# Designing a minibinder for an S4 domain protein

How can a small helical protein match a surface where greasy side chains lie beside positively charged arginines and exposed backbone groups? Covering hydrocarbon is generally favorable, but polar groups that lose their water need new partners. This site on an RNA-binding S4 domain-containing protein from Sphingomonadales poses both demands.

Target sequence: MTSQPVAPAVASLRIDRLLWMLRLAASRGAAQDIVATGHVRRNGQRVTRMAQPVCAGDVLTVPVGRSIRVIALDSLPARRGPAAEAQSHYRDLANHTQEKPIA

Starting minibinder, 77 residues: LAREFSEALRALNRYNRTGTERDRRDVERALERFGRAAREARAAAGGGERRRVRIYENVHKFFVEDFEYFKRLHAAQ

Predicted complex (target, then binder):
């Protein structure tokens, strides 16, 4: 686990860390609870593991509060920054008529 | 197809919040339109477009499953 071959051109994050960094969850525990609902999807496929890798270009379906958000991930955050920084990494697809997920 | 996706998602989120029969029926209609649009897109898709259409088909299946879950949740009240 501490050492493994990695695809050199593709960065990824665990989905639980990503949700926290994007401020879609208030804490790492809340992010894990969201994944545990069984209602998180990556590119339409159910996410079953907290450590599921996600990459730029993925479309994520995420329950946030009582709502389902569908987002296109344009880039990976390097940290949990301010809300504006977090929002710069993704587009909310339900609110944009111009863009579709690119898979 | 993207329009039908957006309409279905909006209807689902409204129903998940309200639980009303009107919103339930709106979800049913929106899911029917989305599913039909996805099937039509699959029938028309060229090789490069099939992956995108497949993603929408999978999202539609998720919306149907989510709808069934919330119907049960609202009925338990």
């Amino acid at each position: 686990m501490t050492s493994q071959p990695v695809a050199p051109a593709v960065a990824s994050l665990r989905i639980d860390r990503l949700l926290w960094m994007l401020r879609l969850a208030a804490s790492r525990g809340a992010a894990q609870d969201i994944v545990a609902t069984g209602h998180v999807r990556r590119n339409g496929q159910r996410v079953t593991r907290m450590a599921q890798p996600v990459c730029a270009g993925d479309v994520l379906t995420v329950p946030v509060g009582r709502s389902i958000r569908v987002i296109a991930l344009d880039s990976l955050p390097a940290r949990r920054g301010p809300a504006a920084e977090a929002q710069s990494h993704y587009r909310d697809l339900a609110n944009h008529t111009q863009e579709k997920p690119i898979a | 197809l993207a329009r039908e996706f957006s309409e279905a998602l909006r209807a689902l989120n409204r129903y998940n919040r309200t639980g009303t029969e009107r919103d339930r029926r709106d979800v049913e209609r929106a899911l029917e339109r989305f599913g039909r649009a996805a099937r039509e897109a699959r029938a028309a898709a060229g090789g490069g477009e099939r992956r995108r259409v497949r993603i929408y088909e999978n999202v539609h299946k998720f919306f149907v499953e989510d709808f069934e879950y919330f119907k049960r949740l609202h009925a338990a009240q």

All structures and binding outcomes here come from computation, not measurement. The starting design has no reliably predicted placement on the target. Each mutant makes one change to the binder, building on the best design so far.

## 1. D66Y

What happens when tyrosine replaces aspartate 66 in the binder's third helix?

Result: Computed binding goes up, and D66Y is kept. The binder now settles into a defined position, with Y66 against target H39 and I68. An aromatic ring probably covers these side chains better than a small, charged aspartate can.

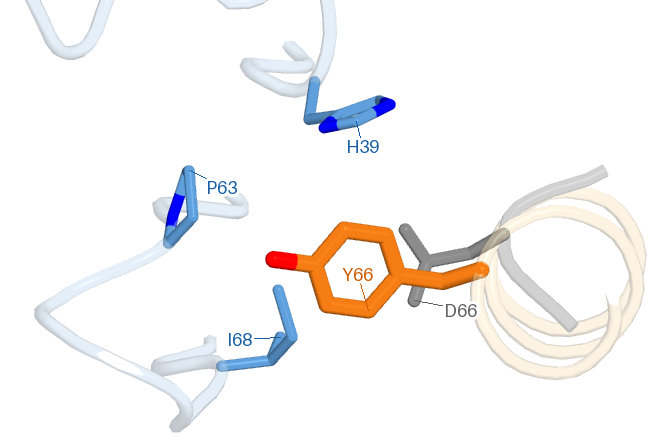
D66Y near target H39, P63 and I68, with the old side chain gray, the new one orange and target residues blue. Dashes in these pictures mark polar contacts in a single prediction; the text goes by what most predictions agree on, which may be fewer bonds.

## 2. F63Y

How does adding a hydroxyl through F63Y, also in helix 3, affect the design?

Result: The predicted loss is large, so F63 stays. Phenylalanine rests against target V70, whereas the mutant has no dependable placement. A hydroxyl may be costly in these nonpolar surroundings.

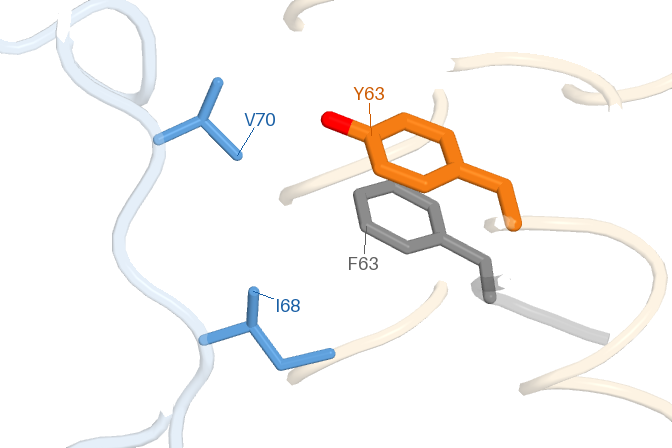
F63Y beside target I68 and V70.

## 3. N13D

What follows when N13D turns a helix 1 amide into an acid?

Result: The mutant outperforms the best design so far in silico and takes its place. N13 touches target S67 and hydrogen-bonds to the backbone of target I68; D13 keeps the S67 contact and bonds to that serine instead.

Elsewhere, binder R51 gains a hydrogen bond to the target's G57 backbone, and binder V59 meets target V70. Binder F63 shifts from target V70 to I68, while binder I55 leaves target N43. The benefit may come from this wider adjustment.

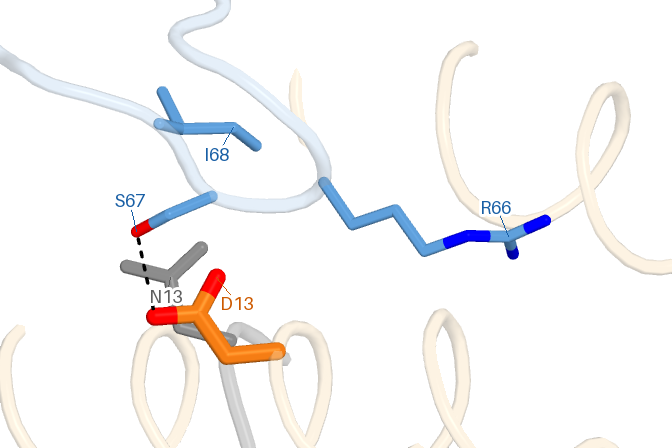
N13D with target R66, S67 and I68.

## 4. F62D

How does the design respond when F62D trades a helix 3 ring for a carboxylate?

Result: Computed binding rises sharply, and F62D joins D66Y and N13D. F62 lies against target H39, R41, T61 and I68. D62 touches only R41 and T61, but forms a salt bridge with the arginine and a hydrogen bond with the threonine. Matching their polarity seems to matter more than covering them.

Meanwhile, binder D13 switches its hydrogen bond from target S67 to the I68 backbone, and binder N58 meets target N43. Binder F63 leaves target I68. Target R41 loses its salt bridge to binder E65 and now has the positive binder K61 nearby.

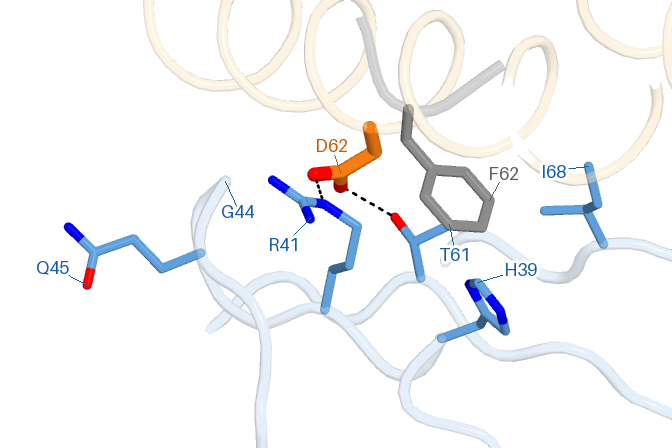
F62D among target H39, R41, T61 and I68.

## 5. F63Y

With D13 and D62 in place, what does F63Y do?

Result: The modelled interaction again gets much weaker. Both rings contact target V70 this time, so the contacts do not explain the drop. Partial burial of the hydroxyl could account for both outcomes.

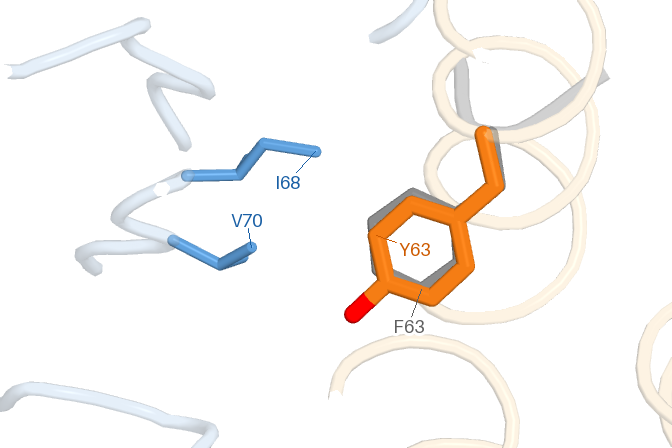
F63Y alongside target I68 and V70.

## 6. I55T

What is the effect of I55T, which puts a smaller, more polar residue in helix 3?

Result: Computed binding is about the same, and the change is not adopted. Either side chain touches target V59. Binder R51 loses its hydrogen bond to the target's G57 backbone, suggesting that this bond is dispensable.

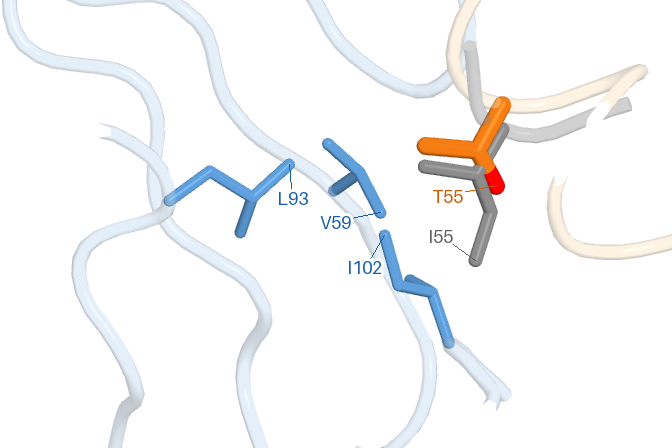
I55T near target V59, L93 and I102.

## 7. L9N

How does an amide in place of leucine, L9N, fare in helix 1?

Result: This change is predicted to impair binding severely. L9 sits against target I68, which asparagine only grazes. Binder L12 also loses I68, and binder D13 loses both its contact with target S67 and its bond to the I68 backbone. Leucine appears to hold this stretch of helix against the target.

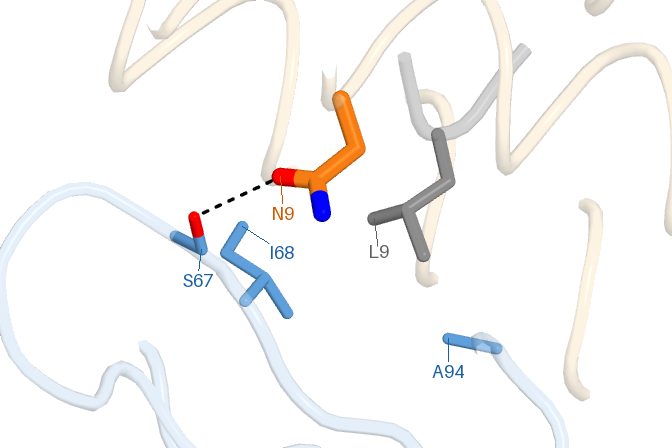
L9N with target S67, I68 and A94.

## 8. R72L

What happens when R72L removes a positive charge from helix 3?

Result: The modelled interaction is essentially unchanged, and R72 remains. Neither residue makes a lasting contact with the target, which probably explains the tolerance.

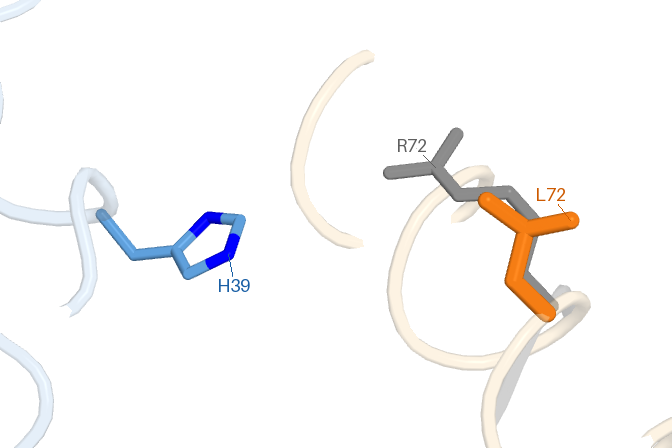
R72L shown with target H39.

## 9. Y66D

What does returning to the starting aspartate, Y66D, do at this stage?

Result: Computed binding falls steeply. In the best design so far, Y66 contacts target H39, R41, T61, P63 and I68 and hydrogen-bonds to the H39 backbone. With aspartate, no convincing complex emerges. The other retained changes apparently cannot replace this helix 3 anchor.

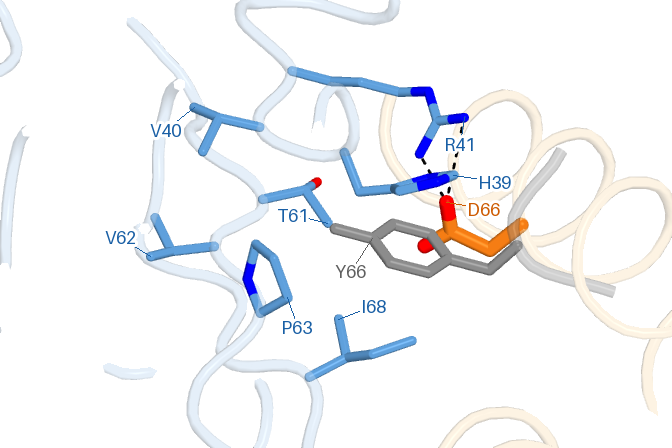
Y66D amid target H39, R41, T61, P63 and I68.

## 10. L12W

How does helix 1 respond to the larger hydrophobic side chain of L12W?

Result: The mutant underperforms by a wide margin in silico. L12 meets target I68, but with tryptophan the binder's position becomes uncertain. The broad, rigid ring may not fit where leucine does.

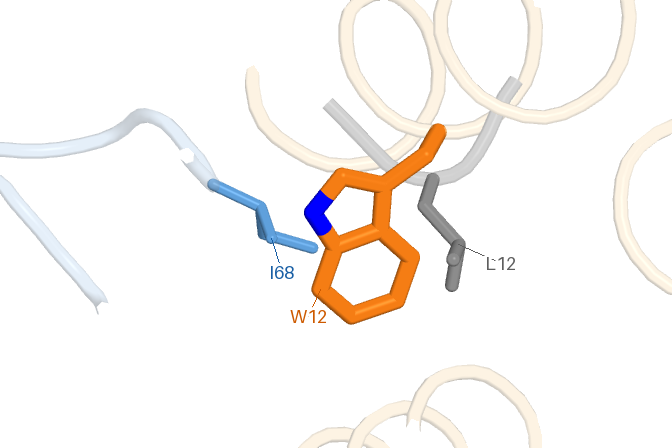
L12W near target I68, with the mutant overlaid on the earlier design's pose.

## 11. Y69N

What comes of shortening a helix 3 side chain through Y69N?

Result: A large predicted loss follows. Both residues touch target H39, while binder E65 loses contact with target R41. Tyrosine may cover the histidine more fully, though the contacts alone do not explain so large an effect.

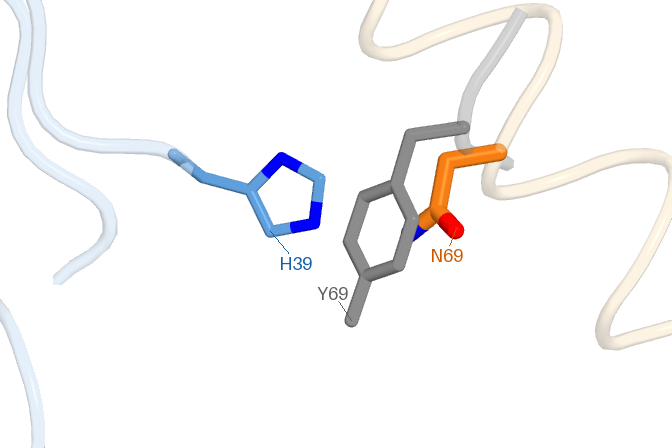
Y69N beside target H39.

## 12. N58Y

What happens when N58Y introduces an aromatic ring into helix 3?

Result: Computed binding goes down markedly. N58 touches target N43 and G44 and hydrogen-bonds to the N43 backbone. Tyrosine keeps both neighbors but loses that bond, and binder R51 loses its bond to target G57. The short amide probably has the reach this target loop requires.

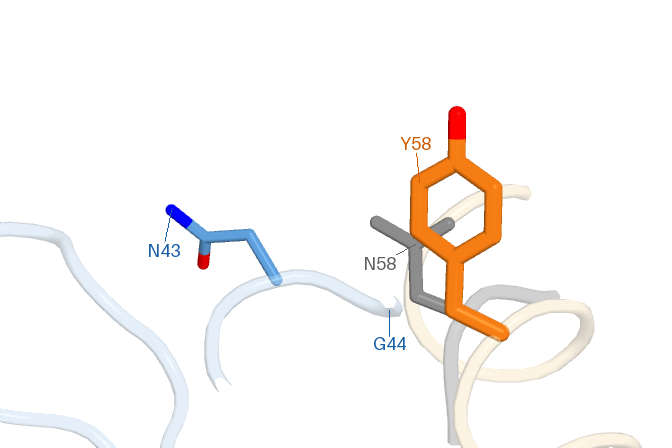
N58Y at target N43 and G44.

## 13. N58M

How does flexible methionine, N58M, fare at the same position?

Result: The modelled interaction gets weaker. Methionine touches target N43 but gives up the backbone hydrogen bond and the G44 contact. The backbone of binder N16 also loses a bond to target R66. Both replacements suggest that nonpolar contact does not make up for asparagine's hydrogen bond.

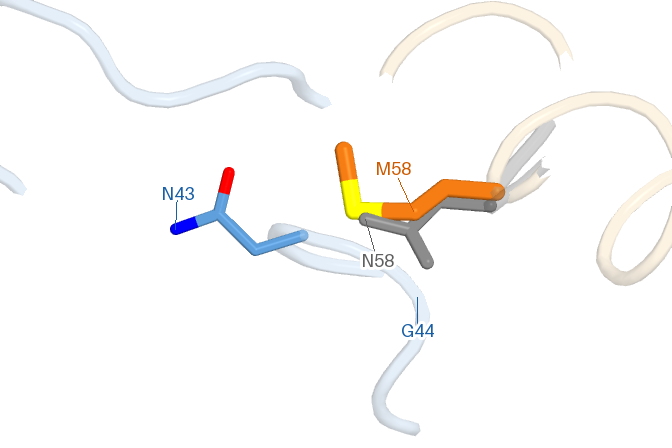
N58M at target N43 and G44.

## 14. V59W

What is the effect of enlarging the binder's helix 3 valine through V59W?

Result: The change is predicted to impair binding greatly. Valine nestles against target V70, whereas the mutant cannot be placed with confidence. Tryptophan likely crowds the space between helix and strand.

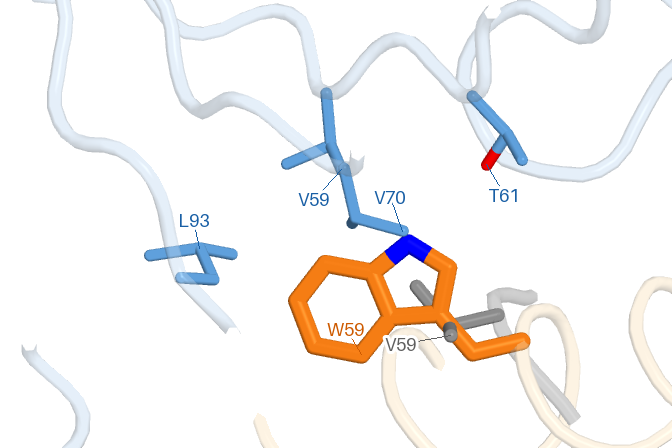
Binder change V59W among target V59, T61, V70 and L93.

## 15. L12I

What does L12I do by changing shape, but not size, in helix 1?

Result: Computed binding drops a long way. Isoleucine only brushes target I68, which leucine contacts steadily, and a new salt bridge between binder E65 and target R46 does not offset the decline. Together with L12W, this suggests that the position needs leucine's shape as well as its hydrophobicity.

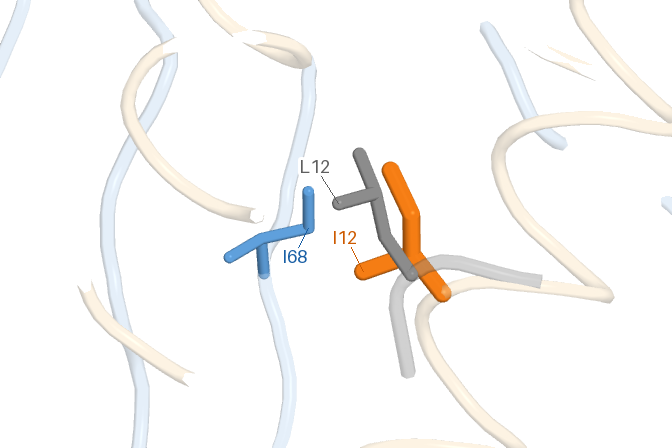
L12I next to target I68.

## 16. D62Q

How does a longer, neutral side chain, D62Q, behave in helix 3?

Result: The predicted loss is large. D62 forms a salt bridge with target R41 and a hydrogen bond with target T61; glutamine leaves the binder without a reliable orientation. Since aspartate also outperforms phenylalanine in silico, a compact negative group seems to suit this spot.

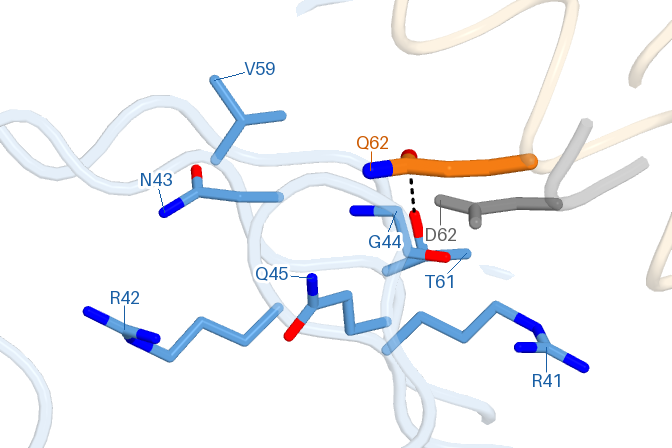
D62Q with target R41, N43, V59 and T61.

## 17. F5L

What follows when F5L exchanges a helix 1 ring for a branched chain?

Result: The mutant underperforms in silico. F5 spans target V70, L93 and A94, while leucine reaches only L93 and A94. Binder R51 also loses its bond to target G57. The ring's extra reach probably lets it bridge the target's strand and helix.

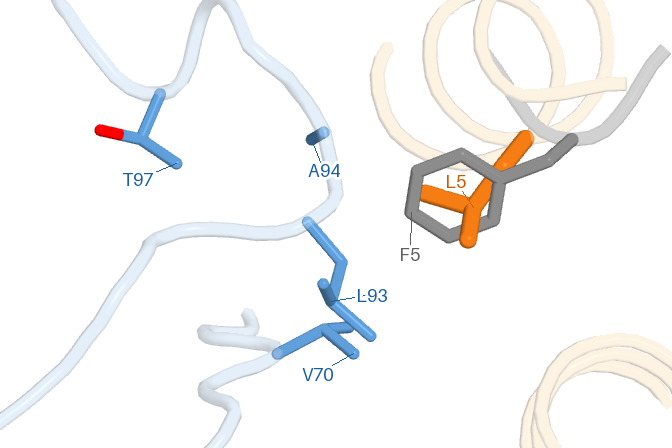
F5L near target V70, L93 and A94.

## The resulting design

The best design overall carries N13D, F62D and D66Y. It shows a large predicted gain over the start and has a confidently modelled interface.

Final sequence: LAREFSEALRALDRYNRTGTERDRRDVERALERFGRAAREARAAAGGGERRRVRIYENVHKDFVEYFEYFKRLHAAQ

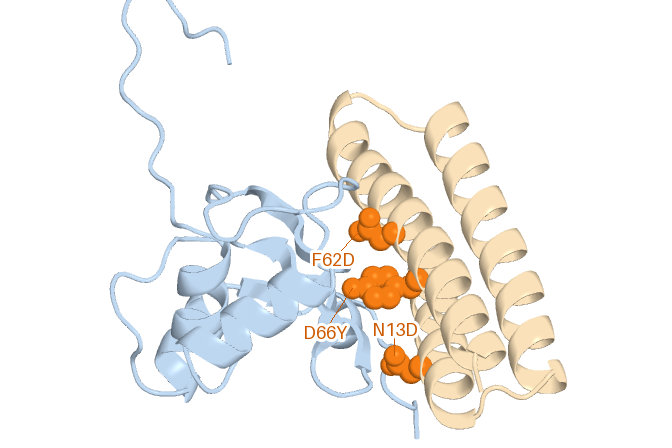
The whole final complex, with the target pale blue, the binder pale orange and side chains that differ from the start as orange spheres.

## What this target wants from a binder

The predictions favor a helix 3 with tyrosine at 66, lying across the target's H39 and I68 region, and aspartate at 62, paired with target R41 and T61. They also favor asparagine at binder position 58 for the target's N43 backbone, tyrosine at 69 against target H39, and aspartate at 13 in helix 1, beside target S67 and the I68 backbone.

Around the side chains of target I68 and V70, the preference is for closely fitted hydrocarbon: binder L9, L12 and the untested F70 meet the former, and binder F5, V59 and F63 the latter. Binder positions 55 and 72 each tolerate the one change tried.

The predictions argue against tryptophan at binder positions 12 and 59, altered branching at 12, added polarity at 9 and 63, removal of the rings at 5, 66 and 69, and larger neutral replacements for N58 and D62.